# Fitting a nanobody to a MarR family regulator

The surface this nanobody covers is mostly helical, a stretch of small and hydrophobic side chains flanked by charged ones. It belongs to a MarR family DNA-binding transcriptional regulator from Micromonospora avicenniae.

Target sequence: MRFIRNFGLHQPDRTPCGQPLPVSEAHALAEIARDGHLRQAELTRRLRLEKSTISRLVTNLERRGWITRQAASEDGRGVLLQLTEAGVTAAALQAEARRTRFTTLLARIPDDQRASVVHALQTLAEAADEKP

Starting nanobody: EVQLQASGGGFVQPGGSLRLSCAASGAIFNIRVMGWFRQAPGKEREFVSAIPRYDATLHYYADSVKGRFTISRDNSKNTVYLQMNSLRAEDTATYYCAWIAISGSGSIYIYWGQGTQVTVSS

Co-folded model of the target and the binder:
Amino acid sequence: MRFIRNFGLHQPDRTPCGQPLPVSEAHALAEIARDGHLRQAELTRRLRLEKSTISRLVTNLERRGWITRQAASEDGRGVLLQLTEAGVTAAALQAEARRTRFTTLLARIPDDQRASVVHALQTLAEAADEKP
Amino acid sequence: EVQLQASGGGFVQPGGSLRLSCAASGAIFNIRVMGWFRQAPGKEREFVSAIPRYDATLHYYADSVKGRFTISRDNSKNTVYLQMNSLRAEDTATYYCAWIAISGSGSIYIYWGQGTQVTVSS
Repeated sequence: MRFIRNFGLHQPDRTPCGQPLPVSEAHALAEIARDGHLRQAELTRRLRLEKSTISRLVTNLERRGWITRQAASEDGRGVLLQLTEAGVTAAALQAEARRTRFTTLLARIPDDQRASVVHALQTLAEAADEKP
Repeated sequence: EVQLQASGGGFVQPGGSLRLSCAASGAIFNIRVMGWFRQAPGKEREFVSAIPRYDATLHYYADSVKGRFTISRDNSKNTVYLQMNSLRAEDTATYYCAWIAISGSGSIYIYWGQGTQVTVSS
């Protein structure tokens, strides 16, 4: 509980201009950036959110000018999401902001404990990715 | 491998101006974005400004510097600049240029300059 609150995992990230970015929009942007382009159905699967929620997130990212929607070229159905140059910039800066917060937190931990903490977090992340 | 050389920092009175520059060399073909971050003592590194390599019409600024700072670039010299006007004491920080690469697989990596000190004091 305290770590989640202090690390800001439930708090909004920030835009490239320093404005708050809702956590779900930040997560969606990061997933699209990882592949460079992504089907909206696959985004729904990765985020494990309802289709109506994903549609709203995609609309918000498009309104920010960070993504475009296109008809999927493979089968002519669905929606392909693609980063704009502004979206590439936003994704990169957001990823750096998250890395900086994590690195700052690690710097407060004694050197001889940092490897153990990183390993523990990796173990927890792997466990969370497994479907119980 | 990208190597960055930043310069232009210094000591200035409030209201003054400084211009930072950051030149890149090496394998820059994957660079998509150049920008500036800063870190004051005891604070997290924060975003200042960014400019896409391939779209000169887009400029990004943190709210705290908008209207006072101007980012620009010269792709023929592989250099990004930050013109800092109307400087305030809260602008005192180490300024880092950042050159952001995106691989063909979409992986994001940031090359950081060594930092240059900007000190705004009476």

Numbering is sequential along each chain, with no antibody scheme. All structures and binding effects here are computed, not measured.

At the outset, the nanobody's CDR3 loop lays isoleucines against target Val88, Ala91, Ala92 and Glu96, while CDR1 and CDR2 meet Glu85, Ala86 and Thr89. The framework reaches Leu93, Thr100 and Thr104. Each step makes replacements in the baseline, the best design so far.

## Step 1: Positions 28, 52 and 102

With threonine in place of Ile28, leucine in place of Pro52 and threonine in place of Ile102, predicted affinity falls below the baseline. The variant cannot be placed reliably on the target.

In the baseline, Ile28 of CDR1 makes no lasting contact, Pro52 of CDR2 grazes target Thr89, and Ile102 of CDR3 rests on target Val88. A smaller, polar threonine may cover that valine poorly, but any of the replacements could be responsible.

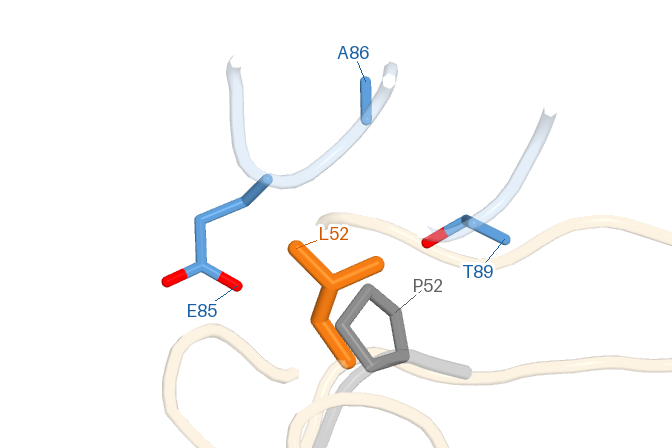
Leucine in place of Pro52 near target Glu85, Ala86 and Thr89, with the old side chain gray, the new one orange and target residues blue. These views use one predicted model apiece and draw its polar contacts as dashes; the discussion ignores those that don't recur across predictions.

## Step 2: Positions 52 and 108

Should leucine go in place of Pro52 and proline in place of Ile108, recognition of the target is expected to deteriorate. Again, no dependable binding arrangement emerges.

Ile108 in CDR3 had covered target Ala91 and Ala92. Removing one proline and adding another could reshape both loops, so the blame cannot be assigned. The starting design remains the baseline.

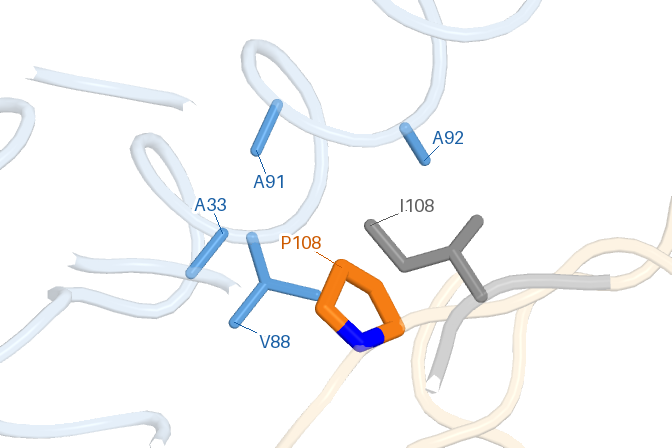
Proline in place of Ile108, with target Ala33, Val88, Ala91 and Ala92.

## Step 3: Positions 54 and 108

Arginine in place of Tyr54, with proline in place of Ile108, amounts to a neutral change in predicted binding.

Neither residue at CDR2 position 54 holds a steady contact. Pro108 leaves target Ala91, keeps Ala92 and reaches Ala33, Leu83 and Val88, while binder Ser107 hydrogen-bonds to the backbone of target Ala33 and Arg34. Elsewhere, binder Phe37, Glu44 and Leu58 lose touch with target Glu96, Thr104 and Ala86, respectively. Gains and losses may cancel, and the baseline stays.

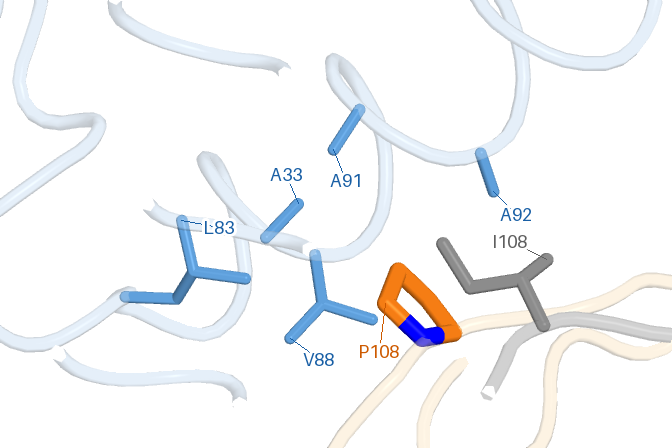
Proline in place of Ile108, with target Ala33, Leu83, Val88, Ala91 and Ala92.

## Step 4: Position 32

For binding to the target, phenylalanine in place of Arg32 is predicted to be detrimental. The variant has no convincing placement and is set aside.

This CDR1 arginine forms a salt bridge with target Glu85. An aromatic ring offers neither charge nor hydrogen bonds, so it probably makes a poor neighbor for the carboxylate.

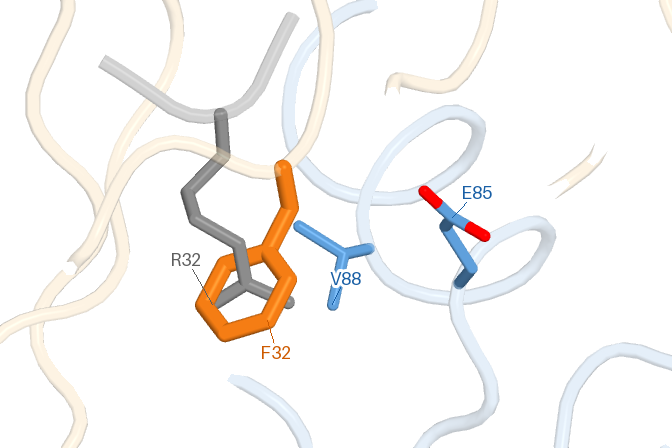
Phenylalanine in place of Arg32, near target Glu85 and Val88.

## Step 5: Positions 100, 102 and 108

When valine is modeled in place of Ile100, leucine in place of Ile102 and histidine in place of Ile108, the complex is destabilized. Its geometry becomes uncertain, and the baseline holds.

These CDR3 isoleucines together cover target Val88, Ala91 and Ala92. Valine is shorter, leucine branches differently and histidine is polar, so the combination may spoil a close hydrophobic fit.

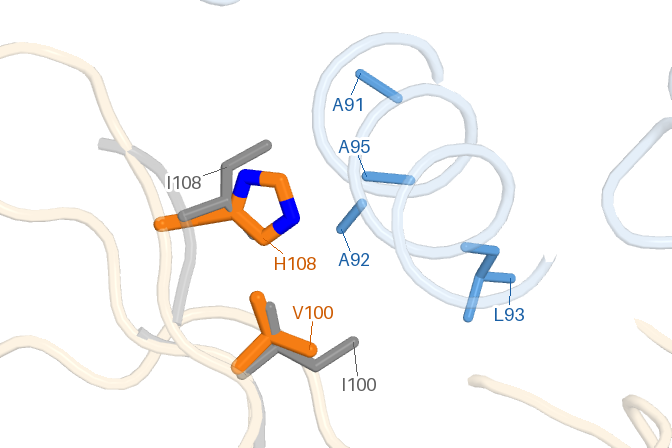
Histidine in place of Ile108 and valine in place of Ile100, laid onto the earlier design's pose beside target Ala91, Ala92, Leu93 and Ala95.

## Step 6: Positions 33, 108 and 109

With alanine in place of Val33, proline in place of Ile108 and isoleucine in place of Tyr109, predicted affinity improves. All three enter the baseline.

Pro108 again nestles among target Ala33, Leu83, Val88 and Ala92, a nonpolar patch that seems suited to its compact ring. Binder Ile100, Ser107 and Ile110 gain contact with target Thr89, Arg34 and Ala92, respectively, while Leu58 leaves target Ala86. In CDR1, the new alanine only brushes target Thr89, where valine sat firmly, and position 109 stays clear of the target. The credit belongs to the combination.

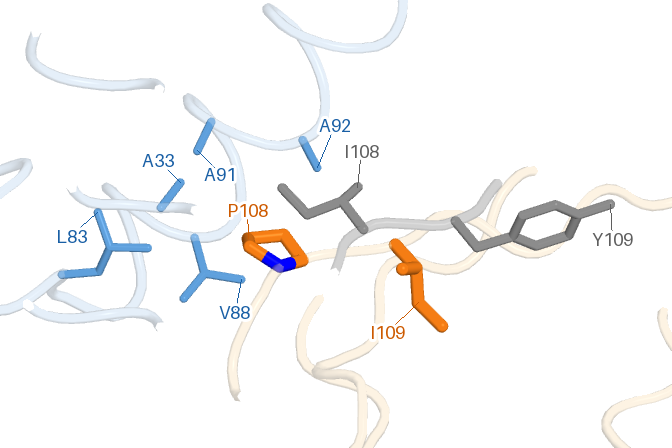
Proline in place of Ile108 and isoleucine in place of Tyr109, with target Ala33, Leu83, Val88, Ala91 and Ala92.

## Step 7: Position 52

Should leucine alone go in place of Pro52, recognition is expected to improve. It joins the baseline.

The proline had no stable contact here, whereas leucine reaches target Glu85, Ala86 and Thr89. Binder Gly106 also gains a backbone-to-backbone hydrogen bond with target Gly36.

This design differs from the unsuccessful one in step 2 only at binder positions 33 and 109. Perhaps trimming Val33 to alanine leaves room for leucine beside target Thr89.

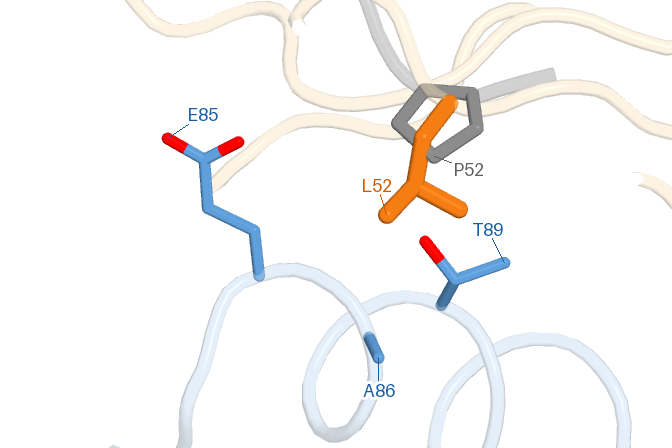
Leucine in place of Pro52, with target Glu85, Ala86 and Thr89.

## Step 8: Position 108

Glycine in place of Pro108 is a large predicted setback. The variant finds no trustworthy position on the target and is dropped.

Glycine removes the ring that touches target Ala33, Leu83, Val88 and Ala92, and it frees the backbone. Lost packing and a floppier CDR3 probably both contribute.

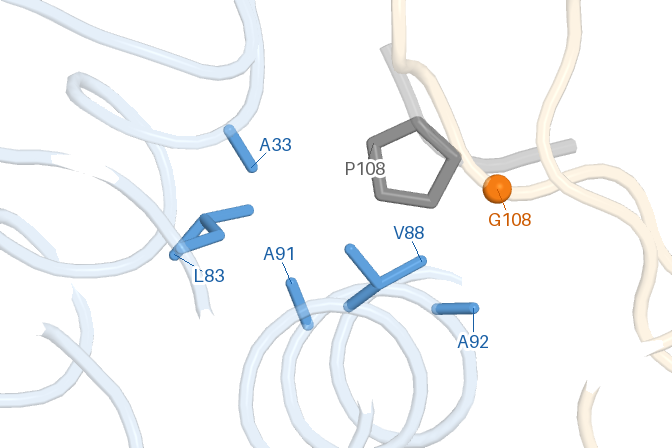
Glycine in place of Pro108, with target Ala33, Leu83, Val88, Ala91 and Ala92.

## Step 9: Positions 54 and 57

For predicted binding, arginine in place of Tyr54 with asparagine in place of Thr57 is neutral. The baseline is unchanged.

Unlike the tyrosine, Arg54 lies against target Glu85 and makes a backbone hydrogen bond to it, but binder Arg32 loses its salt bridge there. This looks like an exchange of partners. CDR2 position 57 has no regular contact before or after.

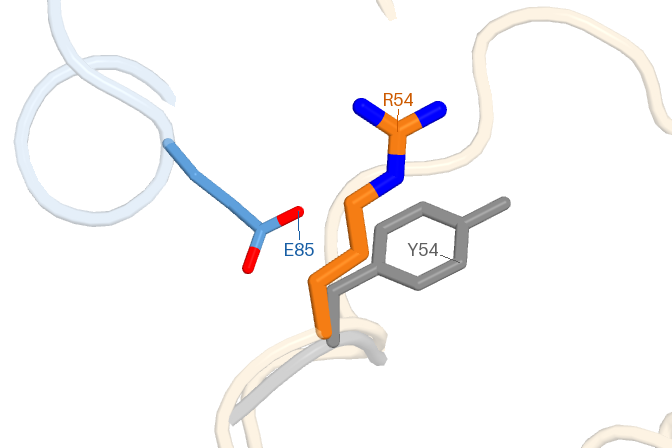
Arginine in place of Tyr54, beside target Glu85.

## Step 10: Positions 107 and 110

When tyrosine is modeled in place of Ser107 and lysine in place of Ile110, the complex is strongly destabilized. No reliable arrangement remains, and neither is kept.

In CDR3, Ser107 sits against target Arg34, where tyrosine may be too bulky. Ile110 covers target Ala92 and Glu96. Lysine could in principle pair with the glutamate, but might instead bring a charge onto the nonpolar patch.

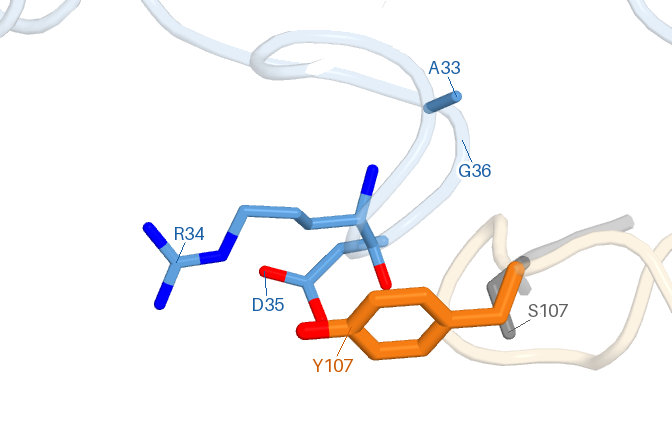
Tyrosine in place of Ser107, laid onto the earlier design's pose near target Ala33, Arg34, Asp35 and Gly36.

## Step 11: Positions 54 and 104

With arginine in place of Tyr54 and serine in place of Gly104, predicted affinity rises. Both pass into the baseline.

As in step 9, Arg54 engages target Glu85 and binder Arg32 gives up its salt bridge. CDR3 position 104 has no steady contact as either residue, so contacts do not explain the different outcome. Serine may restrain the loop, though it is never tested alone.

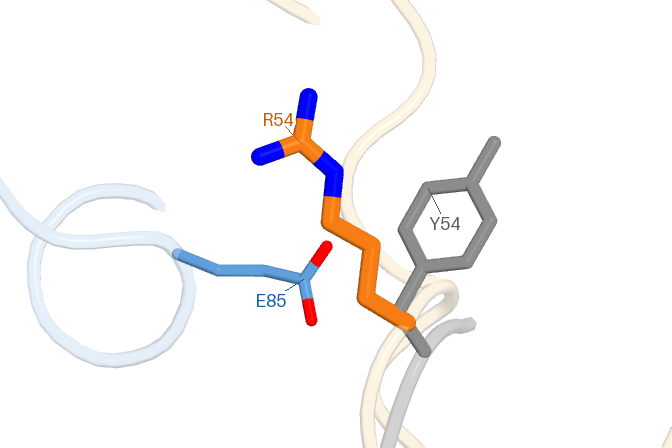
Arginine in place of Tyr54, with target Glu85.

## Step 12: Positions 52, 101 and 108

Should isoleucine go in place of Leu52, valine in place of Ala101 and isoleucine in place of Pro108, recognition is expected to deteriorate sharply. The baseline stands.

Position 52 loses target Ala86, position 101 its faint touch on target Val88, and position 108 its contact with target Ala33. The hydrogen bonds from binder Arg54 and Gly106 vanish, although Arg32 regains its salt bridge and Tyr60 meets target Thr89. All the new side chains are hydrophobic but branch close to the backbone, suggesting a problem of shape.

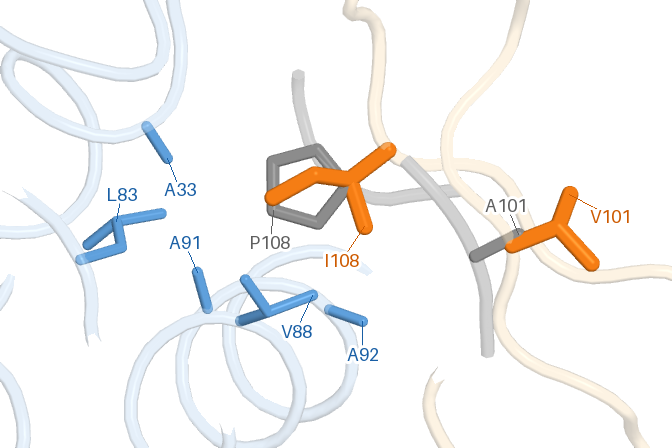
Isoleucine in place of Pro108 and valine in place of Ala101, with target Ala33, Leu83, Val88, Ala91 and Ala92.

## Step 13: Positions 52, 54 and 103

Serine in place of Leu52, tyrosine in place of Arg54 and tyrosine in place of Ser103 add up to a major predicted setback. The variant cannot be positioned with confidence and is discarded.

Serine is probably too small to cover target Glu85, Ala86 and Thr89 as leucine does. Tyr54 served in earlier baselines, so its return seems insufficient as an explanation. Ser103 in CDR3 had no lasting contact, but a bulky ring could disturb the loop.

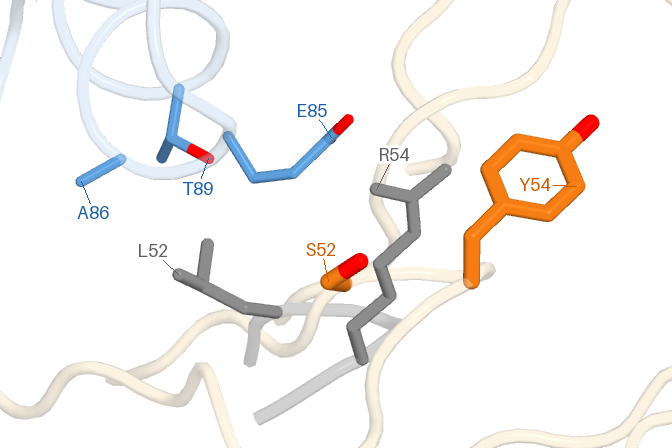
Serine in place of Leu52 and tyrosine in place of Arg54, with target Glu85, Ala86 and Thr89.

## Step 14: Position 103

For binding to the target, asparagine in place of Ser103 is computed to be neutral. The baseline keeps serine.

Neither small polar residue engages the target. Binder Ile100 gains contact with target Val88, and Ser107 hydrogen-bonds to the backbone of target Ala33, without evident benefit.

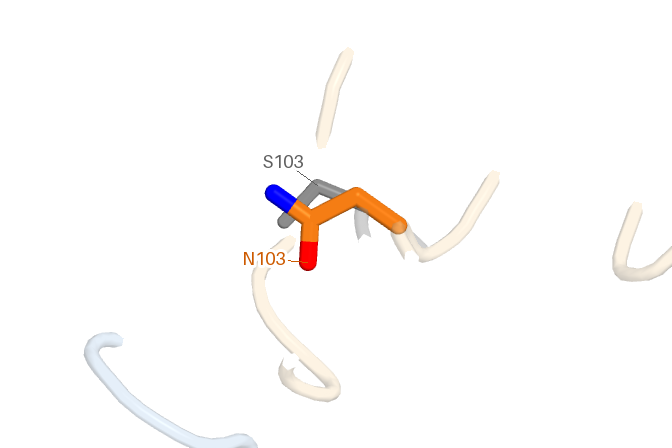
Asparagine in place of Ser103, with no target residue close enough to draw.

## Step 15: Positions 105, 106 and 107

When valine is modeled in place of Ser105, threonine in place of Gly106 and asparagine in place of Ser107, the complex is severely destabilized. Its arrangement is unclear, and none is retained.

In the baseline, Ser105 skims target Arg34 and Asp35, Gly106 bonds to the backbone of target Gly36, and Ser107 leans on target Arg34. Larger side chains may crowd this close approach or distort the CDR3 turn.

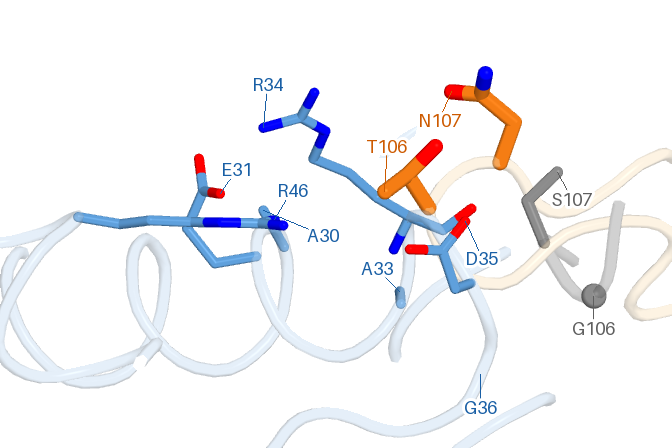
Threonine in place of Gly106 and asparagine in place of Ser107, laid onto the earlier design's pose near target Ala33, Arg34, Asp35 and Gly36.

## What this target wants

The best design comes from step 11 and carries Ala33, Leu52, Arg54, Ser104, Pro108 and Ile109. Its predicted binding is far better than the start's, with moderate confidence in the interface.

Final nanobody: EVQLQASGGGFVQPGGSLRLSCAASGAIFNIRAMGWFRQAPGKEREFVSAILRRDATLHYYADSVKGRFTISRDNSKNTVYLQMNSLRAEDTATYYCAWIAISSSGSPIIYWGQGTQVTVSS

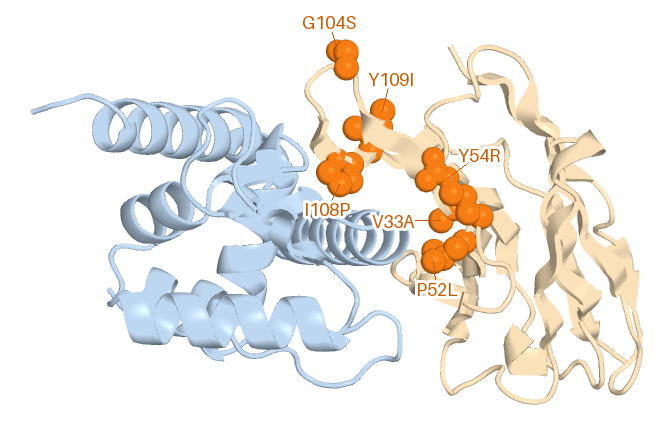
The final complex, with the target pale blue, the binder pale orange and side chains that differ from the start as orange spheres.

The predictions favor hydrophobic CDR3 residues over target Val88, Ala92 and their neighbors: isoleucines at binder positions 100, 102 and 110, and proline at 108. Small residues at 105 to 107 suit the approach to target Arg34 and Gly36. Around target Glu85 and Thr89, the favored set is leucine at 52, apparently helped by alanine at 33, with arginines at 32 and 54.

Framework Phe37, Glu44, Phe47 and Trp112 extend the interface over target Leu93, Glu96, Thr100 and Thr104, though none is varied. Binder Arg45 remains near the like charge of target Arg99, also untested.

The clearest things to avoid, on these predictions, are glycine at 108 and phenylalanine at 32. Evidence from combined replacements also argues against polar residues in the hydrophobic CDR3 patch, bulk at 105 to 107, and serine or isoleucine at 52.